Side-chain edits to a minibinder against a Bradyrhizobium DUF2971 protein

The starting design is a 64-residue minibinder that lays its first helix across a largely helical face of a DUF2971 domain-containing protein from Bradyrhizobium. All structures and binding outcomes here are computed predictions, not measurements.

Target: MLYHYCTNHTFLSIIESRAIWLSDFTLSNDRLEGKWLRNLLVERCERENLYPALIERALKFFDLGASRLGAAGFCMSEEGDLLSQWRGYAGDGSGVSIGFSKEYLEALAGALLAQRSGEALSLHRIAYSREDQFNLVESILNDVVRAVKAGALDTGSILAPLEGERKVEVDSQFRNLTASFLSLHLVQYRAKNPAFSEEREWRLISHVLSYSTEESALGDLSKMNFRAGQDRLIPYRVLPLGEASLPRIAEVILGPKNITPSRYVNAALERYGWKDVSVRVSAASYR

Starting binder: MYSEYFKPLTPEILYTILNLLEYLFAAAFGDGEEYKNDKEFRELVKKYPGVFKDIPEVLEKFKD

Structure prediction before any mutation:
Amino acid sequence: MLYHYCTNHTFLSIIESRAIWLSDFTLSNDRLEGKWLRNLLVERCERENLYPALIERALKFFDLGASRLGAAGFCMSEEGDLLSQWRGYAGDGSGVSIGFSKEYLEALAGALLAQRSGEALSLHRIAYSREDQFNLVESILNDVVRAVKAGALDTGSILAPLEGERKVEVDSQFRNLTASFLSLHLVQYRAKNPAFSEEREWRLISHVLSYSTEESALGDLSKMNFRAGQDRLIPYRVLPLGEASLPRIAEVILGPKNITPSRYVNAALERYGWKDVSVRVSAASYR
Amino acid sequence: MYSEYFKPLTPEILYTILNLLEYLFAAAFGDGEEYKNDKEFRELVKKYPGVFKDIPEVLEKFKD
């Protein structure tokens, strides 16, 4: 069971539309944890005694790639009744916590991948500890260093131009480096500041290219919806929760400050065709 | 090693992203000579203008 904490408005939107919103994470992660991956890359390159100018060049490629890749997703917790989540995501305890079937979400992501629908969904547990974050990236950083040491970032000069087999090798290593940077960008949203480890977060993640006005299954802004955040517009995609033999939503927990009678929640669920959903009230103490 | 990091992506999507990144990097930091006559590059710039925004040489060359 994975729990999404939200406002009453969002809860109604989900059950009425039978869909969830995959909201843009690109700018949020850059503000909170955007440097963790970059710092690990720098530390690794320094430990390998790479020249400062070479590290700077590698970072220019990494940063440029990062600026063109983003993610949208849906945040959930293993814990359905956690005070920090009530405070941060559910209207300071006035909202709800929606229990989704983990098995259903995994099956949905697998089905979309098999259909080649243009959605690249995956469900991931968030890494918090330094050890877990290091384990996410260690082999990728090895590949980065290997490619750079093999000449992936070499340039020709008038005195020693890149030609022949050397140019072919440099181009091959540049491809290896590019694939390694893509791997880093794909995992950057799978980590969060250790201070939030109590959240025990899982993310349903969809990766996107930089938004454009033209054809792209991954990042076409003309096909995105928008919602208002506190400090920006937030692009989002609608992910339908198609019918299945598996339960989709199994539980709704009312927040510690939510005064809605449980019978009203049951009536709303029934009105919008949701069956076999348990409703309970938070046991959390609030101050 | 192509691994589980790429599992969220179909092979077609993965190829598209890698190809775009390689052209983006060549346009931003390369000498410009190798991609200037590349038809695929021209098509990608037209199809994905947002990927190539803020690259002055590309913007000047493909204003039309």
């Amino acid at each position: 069971m994975l729990y999404h904490y939200c406002t009453n408005h969002t809860f109604l939107s989900i059950i009425e539309s039978r869909a969830i919103w995959l909201s843009d994470f690109t700018l949020s992660n850059d503000r909170l944890e955007g440097k963790w991956l970059r710092n690990l890359l720098v530390e690794r390159c320094e430990r390998e005694n790479l020249y400062p100018a070479l590290i700077e060049r590698a970072l220019k490629f990494f940063d440029l790639g990062a600026s063109r890749l983003g993610a949208a997703g849906f945040c959930m917790s293993e814990e359905g009744d956690l005070l920090s989540q009530w405070r941060g995501y559910a209207g300071d305890g006035s909202g709800v916590s929606i229990g989704f079937s983990k098995e259903y979400l995994e099956a949905l992501a697998g089905a979309l991948l098999a259909q080649r629908s243009g959605e690249a969904l995956s469900l991931h547990r968030i890494a918090y500890s330094r050890e877990d974050q290091f384990n996410l990236v260690e082999s990728i950083l090895n590949d980065v260093v290997r490619a750079v040491k093999a000449g992936a970032l070499d340039t020709g000069s008038i005195l020693a131009p890149l030609e022949g087999e050397r140019k072919v090798e440099v181009d091959s290593q540049f491809r290896n480096l590019t694939a390694s940077f893509l791997s880093l960008h794909l995992v950057q949203y799978r980590a969060k500041n250790p201070a939030f480890s109590e959240e025990r977060e899982w993310r349903l993640i969809s990766h996107v290219l930089s938004y454009s006005t033209e054809e792209s299954a991954l990042g076409d802004l003309s096909k995105m919806n928008f919602r208002a955040g506190q400090d920006r517009l937030i692009p989002y995609r609608v992910l339908p929760l198609g019918e299945a033999s598996l339960p989709r939503i199994a539980e709704v927990i009312l927040g510690p400050k939510n005064i809605t009678p449980s019978r009203y929640v049951n009536a709303a669920l029934e009105r919008y065709g949701w069956k076999d959903v348990s409703v309970r009230v938070s046991a959390a103490s609030y101050r | 090693m192509y691994s589980e990091y790429f599992k969220p992506l179909t092979p077609e999507i993965l190829y598209t992203i890698l190809n775009l990144l390689e052209y983006l990097f060549a346009a931003a930091f390369g000498d410009g000579e190798e991609y200037k006559n590349d038809k695929e590059f021209r098509e990608l710039v037209k199809k994905y203008p947002g990927v190539f925004k803020d690259i002055p040489e590309v913007l000047e060359k493909f204003k039309d």

Along that helix, Ile17, Leu18 and Leu21 gather around target Leu182, while Phe25 and Phe29 meet target Phe61. The binder's N-terminal loop rests Phe6 and Leu9 on target Leu186, and a later loop hydrogen-bonds to target Arg68. This is our initial working design.

1. The first variant changes aspartate 31, which has no steady partner from its place in the binder's second helix, to arginine. After this edit, the predicted affinity is higher. Arg31 forms a salt bridge with target Asp171, which probably outweighs the nearby positive charge of target Lys167. The arginine joins the working design.

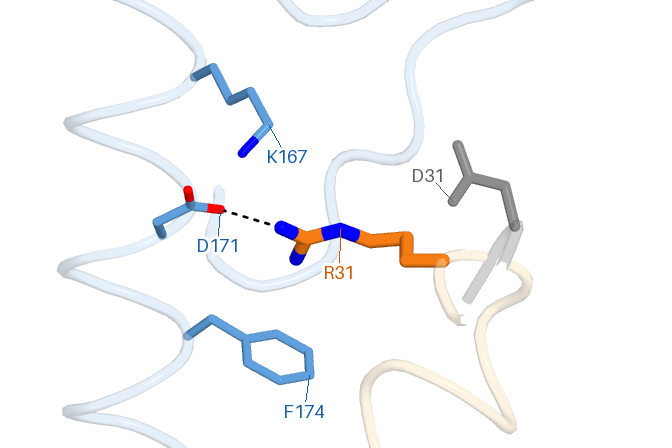
Aspartate 31 (gray) to arginine (orange), with target Lys167, Asp171 and Phe174 in blue. The close-ups each come from a single predicted structure, whose polar contacts are dashed; a bond that most other predictions lack is treated as absent in the text.

2. Leucine 21 to alanine alters a first-helix residue lying against target Leu69 and Leu182. Modelled binding goes down sharply, and leucine stays. Ala21 only grazes target Thr178, and binder Ile17 also loses target Leu69. A methyl group seems too short to fill this hydrophobic patch.

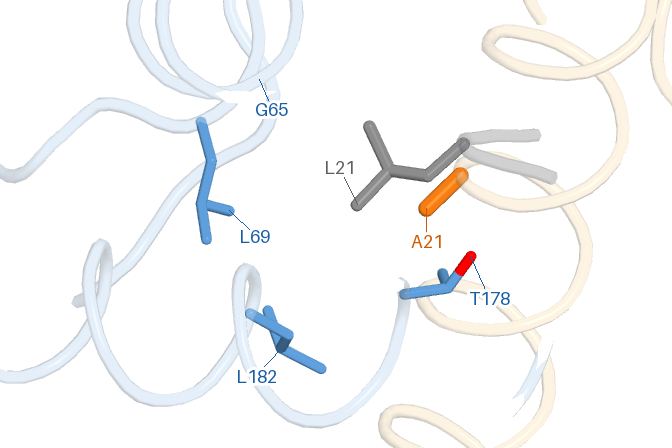
Leucine 21 to alanine, with target Gly65, Leu69, Thr178 and Leu182.

3. Aspartate 54 to tryptophan replaces a loop residue that, in the working design, makes a salt bridge with target Arg68. This binder is predicted to be far looser and is set aside. Trp54 lies against the arginine, but the charge pair is gone, as is the backbone hydrogen bond from binder Val51. Ring packing apparently cannot replace those polar links.

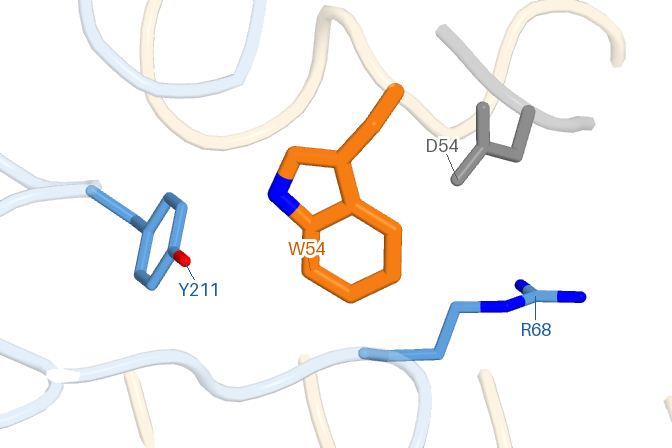
Aspartate 54 to tryptophan, the old binder overlaid on the new pose, with target Arg68 and Tyr211.

4. Alanine 26 to serine adds a hydroxyl where the first helix touches target Phe174. After the edit, the computed affinity is lower, so alanine remains. Ser26 hardly meets the ring, and I suspect a polar group is poorly suited to this nonpolar contact.

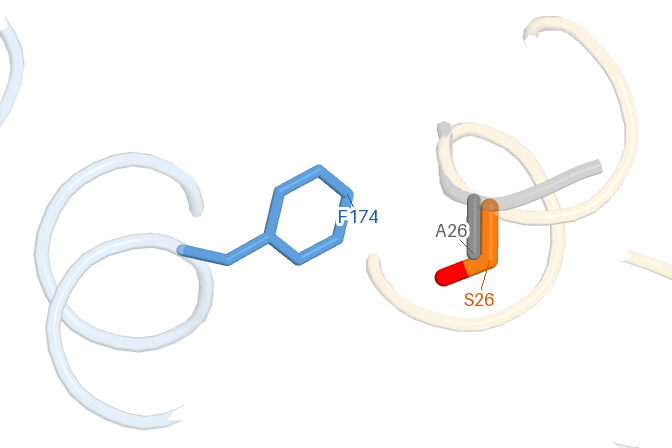
Alanine 26 to serine, beside target Phe174.

5. Serine 3 to proline comes with leucine 20 to glycine. Ser3, in the N-terminal loop, brushes target Ser183, and Leu20, in the first helix, contacts target Leu209. Predicted binding drops steeply, and neither edit is kept. The binder cannot be placed reliably, so there are no new contacts to read. Glycine may destabilize the helix and proline may constrain the loop, but their effects cannot be separated.

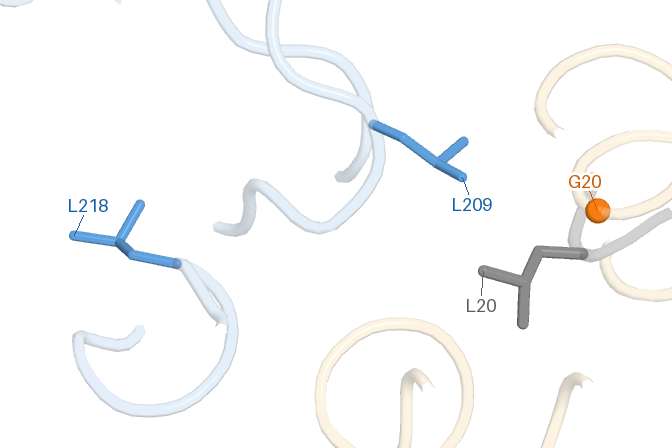
Leucine 20 to glycine, with target Leu209 and Leu218.

6. Glutamate 22 to isoleucine and phenylalanine 25 to asparagine both fall in the first helix. Glu22 touches target Phe174 and pairs with Arg175; Phe25 contacts target Phe61, Leu64, Gly65, Phe174 and Thr178. The variant is expected to be about on par with the working design, which stands. Ile22 rests on target Arg175 and Thr178, while Asn25 retains target Phe61 and Phe174. The contacts do not clearly explain why losing a salt bridge and a ring is tolerated.

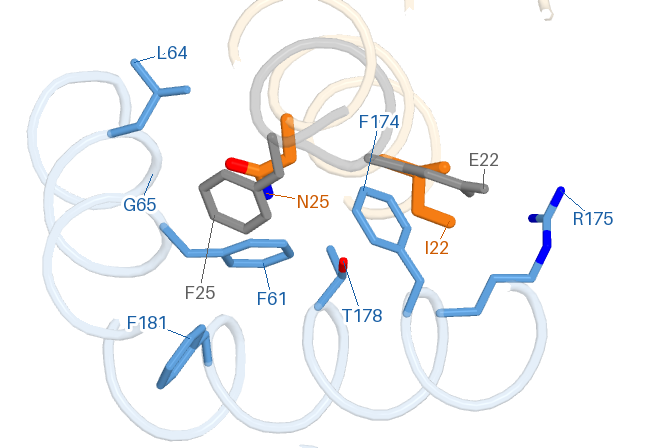
Phenylalanine 25 to asparagine and glutamate 22 to isoleucine, with target Phe61, Phe174, Arg175 and Thr178.

7. Phenylalanine 25 to arginine is paired with phenylalanine 29 to leucine. Both rings touch target Phe61, and Phe29 also reaches target Arg57 and Leu153. After these edits, the predicted affinity is lower, and the pair is dropped. Arg25 contacts target Phe61 and Phe174, and Leu29 target Phe61 and Thr155. Putting a charge in a hydrophobic patch is a plausible cost, though this variant does not isolate it.

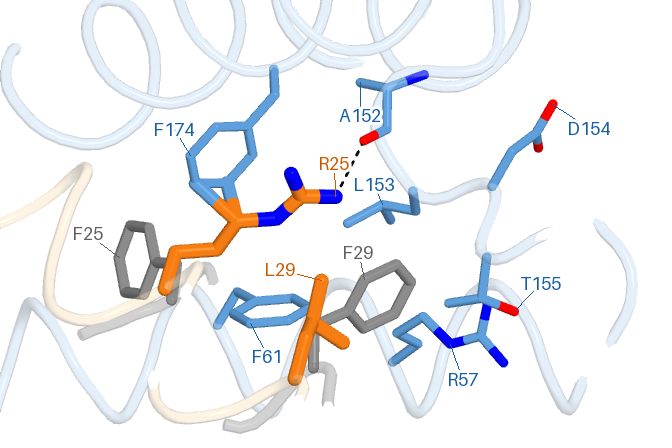
Phenylalanine 25 to arginine and phenylalanine 29 to leucine, with target Arg57, Phe61, Thr155 and Phe174.

8. Leucine 21 to serine accompanies lysine 53 to tryptophan. Leu21 sits on target Leu69 and Leu182, while the loop residue Lys53 skims target Arg68. Computed binding goes down, and neither edit carries forward. Trp53 is just as marginal, and Ser21 merely brushes target Thr178. Lost leucine packing is the likeliest cause, despite a new salt bridge from binder Glu12 to target Arg116.

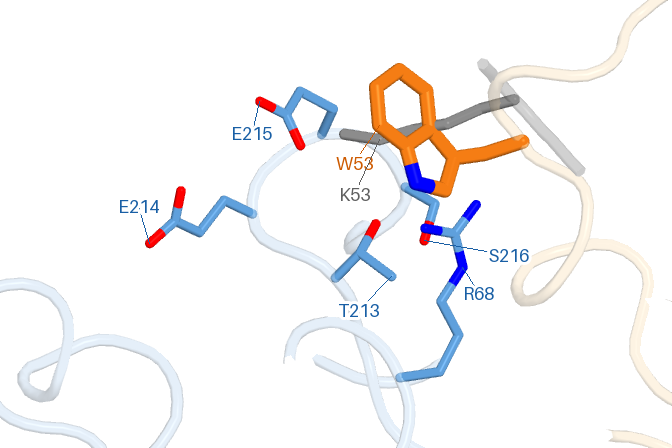
Lysine 53 to tryptophan, with target Arg68, Glu214 and Ser216.

9. Alanine 26 to tyrosine replaces the methyl facing target Phe174 with an aromatic side chain. The binder is modelled as looser than the working design, which keeps alanine. Tyr26 touches the same ring and finds no further partner. Taken with serine, this suggests a preference for something small and nonpolar.

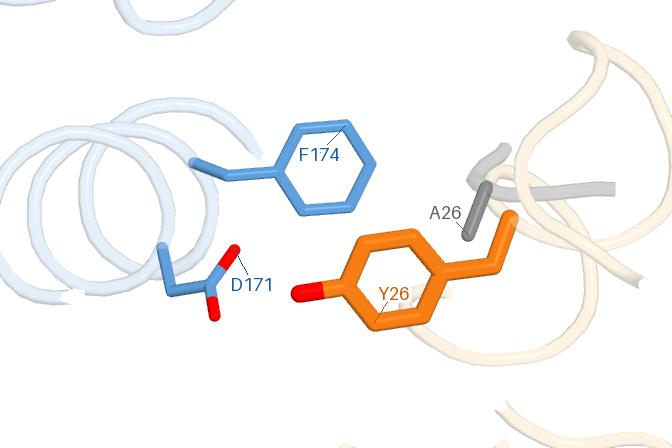
Alanine 26 to tyrosine, with target Asp171 and Phe174.

10. Valine 51 to arginine changes a loop residue whose backbone hydrogen-bonds to target Arg68. After this edit, the expected affinity is lower, and valine is retained. Arg51 preserves the bond and adds contact with target Leu218, so its contacts leave the decline unexplained.

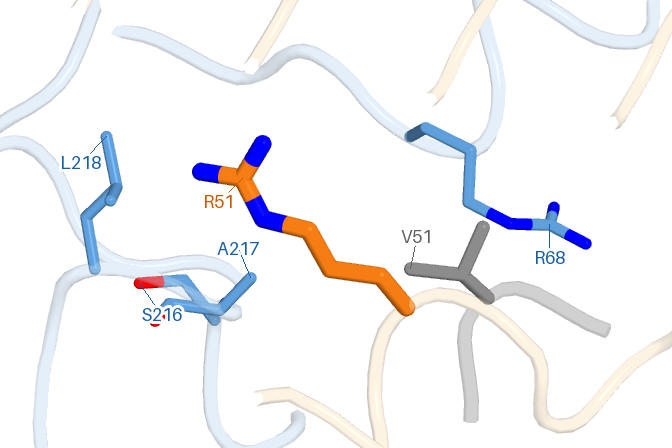
Valine 51 to arginine, with target Arg68, Ser216, Ala217 and Leu218.

11. Arginine 31 to histidine swaps the residue paired with target Asp171. Predicted binding falls a long way, so arginine stays. His31 makes only glancing contact with target Arg57, and binder Ala26 and Phe29 lose target Phe174 and Arg57, respectively. Shorter and mostly neutral, histidine presumably cannot sustain the salt bridge.

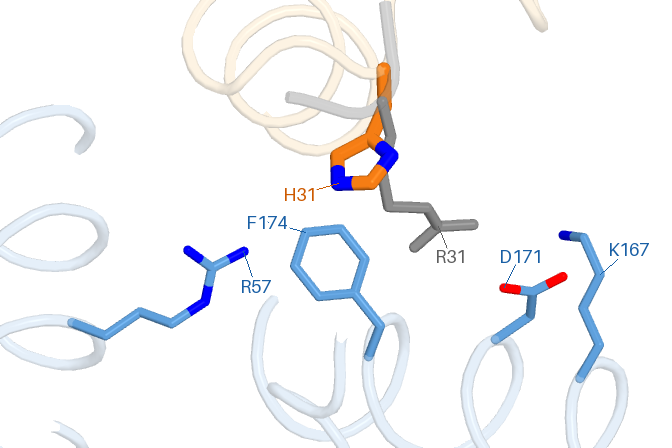
Arginine 31 to histidine, with target Arg57, Lys167, Asp171 and Phe174.

12. Threonine 16 to phenylalanine comes with phenylalanine 29 to arginine, both in the first helix. Thr16 has no lasting contact; Phe29 meets target Arg57, Phe61 and Leu153. The variant is predicted to bind about as tightly as the working design and is not adopted. Phe16 reaches target Leu209, and Arg29 lies on target Phe61 and Phe174, while binder Glu22 and Ala26 lose that latter ring. Gains and losses may cancel.

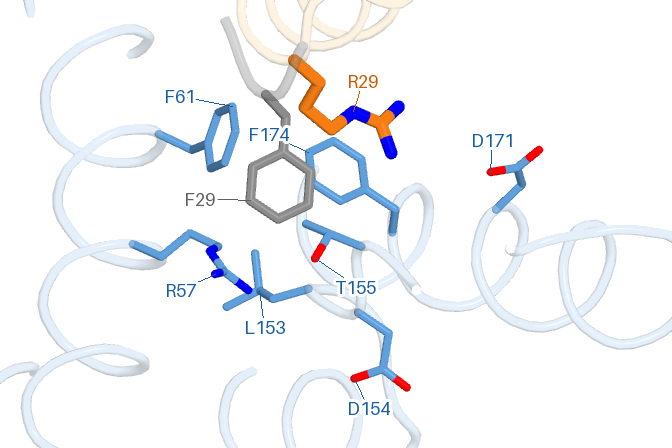
Phenylalanine 29 to arginine, with target Arg57, Phe61, Leu153 and Phe174.

13. Leucine 9 to phenylalanine changes an N-terminal loop residue resting on target Leu186. After the edit, the modelled affinity is higher, and Phe9 enters the working design. The ring keeps that contact and adds target Ala120 and His207, probably covering surface that leucine cannot reach. Nearby, binder Pro8 gains target Ala120 and binder Glu12 pairs with target Arg116, although binder Pro11 and Ile17 each give up a contact.

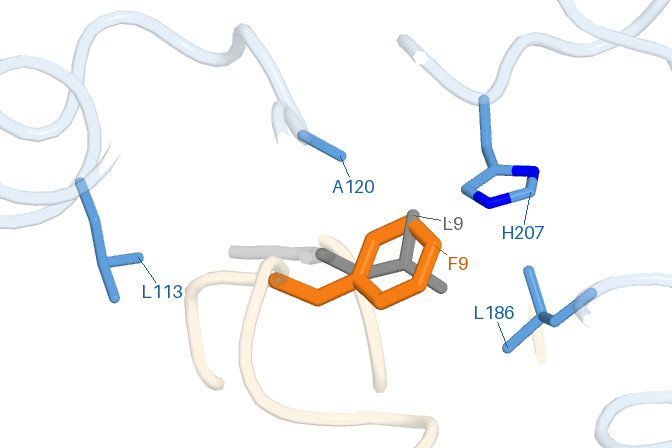
Leucine 9 to phenylalanine, with target Leu113, Ala120, Leu186 and His207.

14. Phenylalanine 29 to leucine is combined with isoleucine 55 to phenylalanine. Phe29 touches target Arg57, Phe61 and Leu153; Ile55, in a loop, has no steady partner. Predicted binding goes up, and both edits are kept. Leu29 holds those contacts and adds target Thr155 and Phe174, while Phe55 just grazes target Leu64. Binder Ala28 gains a backbone hydrogen bond to target Lys60, though Phe25 loses target Leu64 and Gly65. The helix end may seat better, but neither edit can be credited alone.

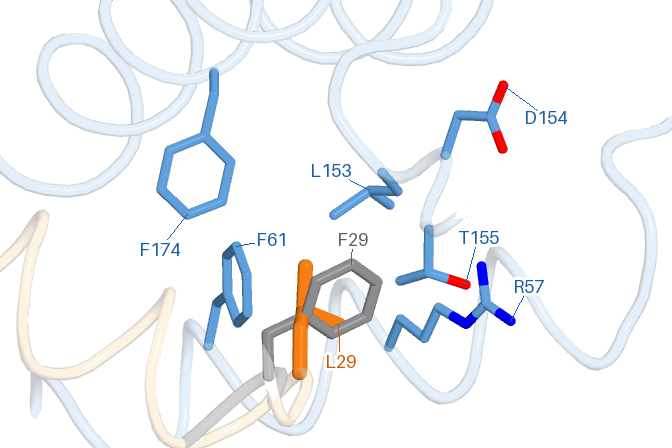
Phenylalanine 29 to leucine, with target Arg57, Phe61, Leu153, Thr155 and Phe174.

The best design overall carries Phe9, Leu29, Arg31 and Phe55, and is predicted to bind far better than the start.

Final binder: MYSEYFKPFTPEILYTILNLLEYLFAAALGRGEEYKNDKEFRELVKKYPGVFKDFPEVLEKFKD

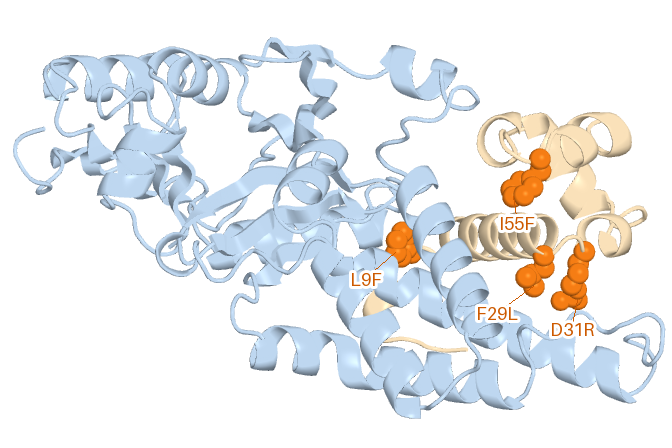
The final complex, with the target pale blue, the binder pale orange and side chains that differ from the start as orange spheres.

Against this target, the predictions favor a hydrophobic helix face with polar anchors around it. On the binder, that means leucine at 21 against target Leu69 and Leu182, a small nonpolar residue at 26 against target Phe174, and an aromatic ring at 9 near target Leu186 and His207. They also favor arginine at 31 opposite target Asp171 and aspartate at 54 opposite target Arg68. Binder positions 22, 25 and 29 look more adaptable, though only paired edits test them, and Leu29 is favored in company with Phe55. The predictions argue against shrinking residue 21, breaking the salt bridge at 31 or 54, or placing arginine at 51, and more tentatively against arginine at 25 or proline at 3 together with glycine at 20.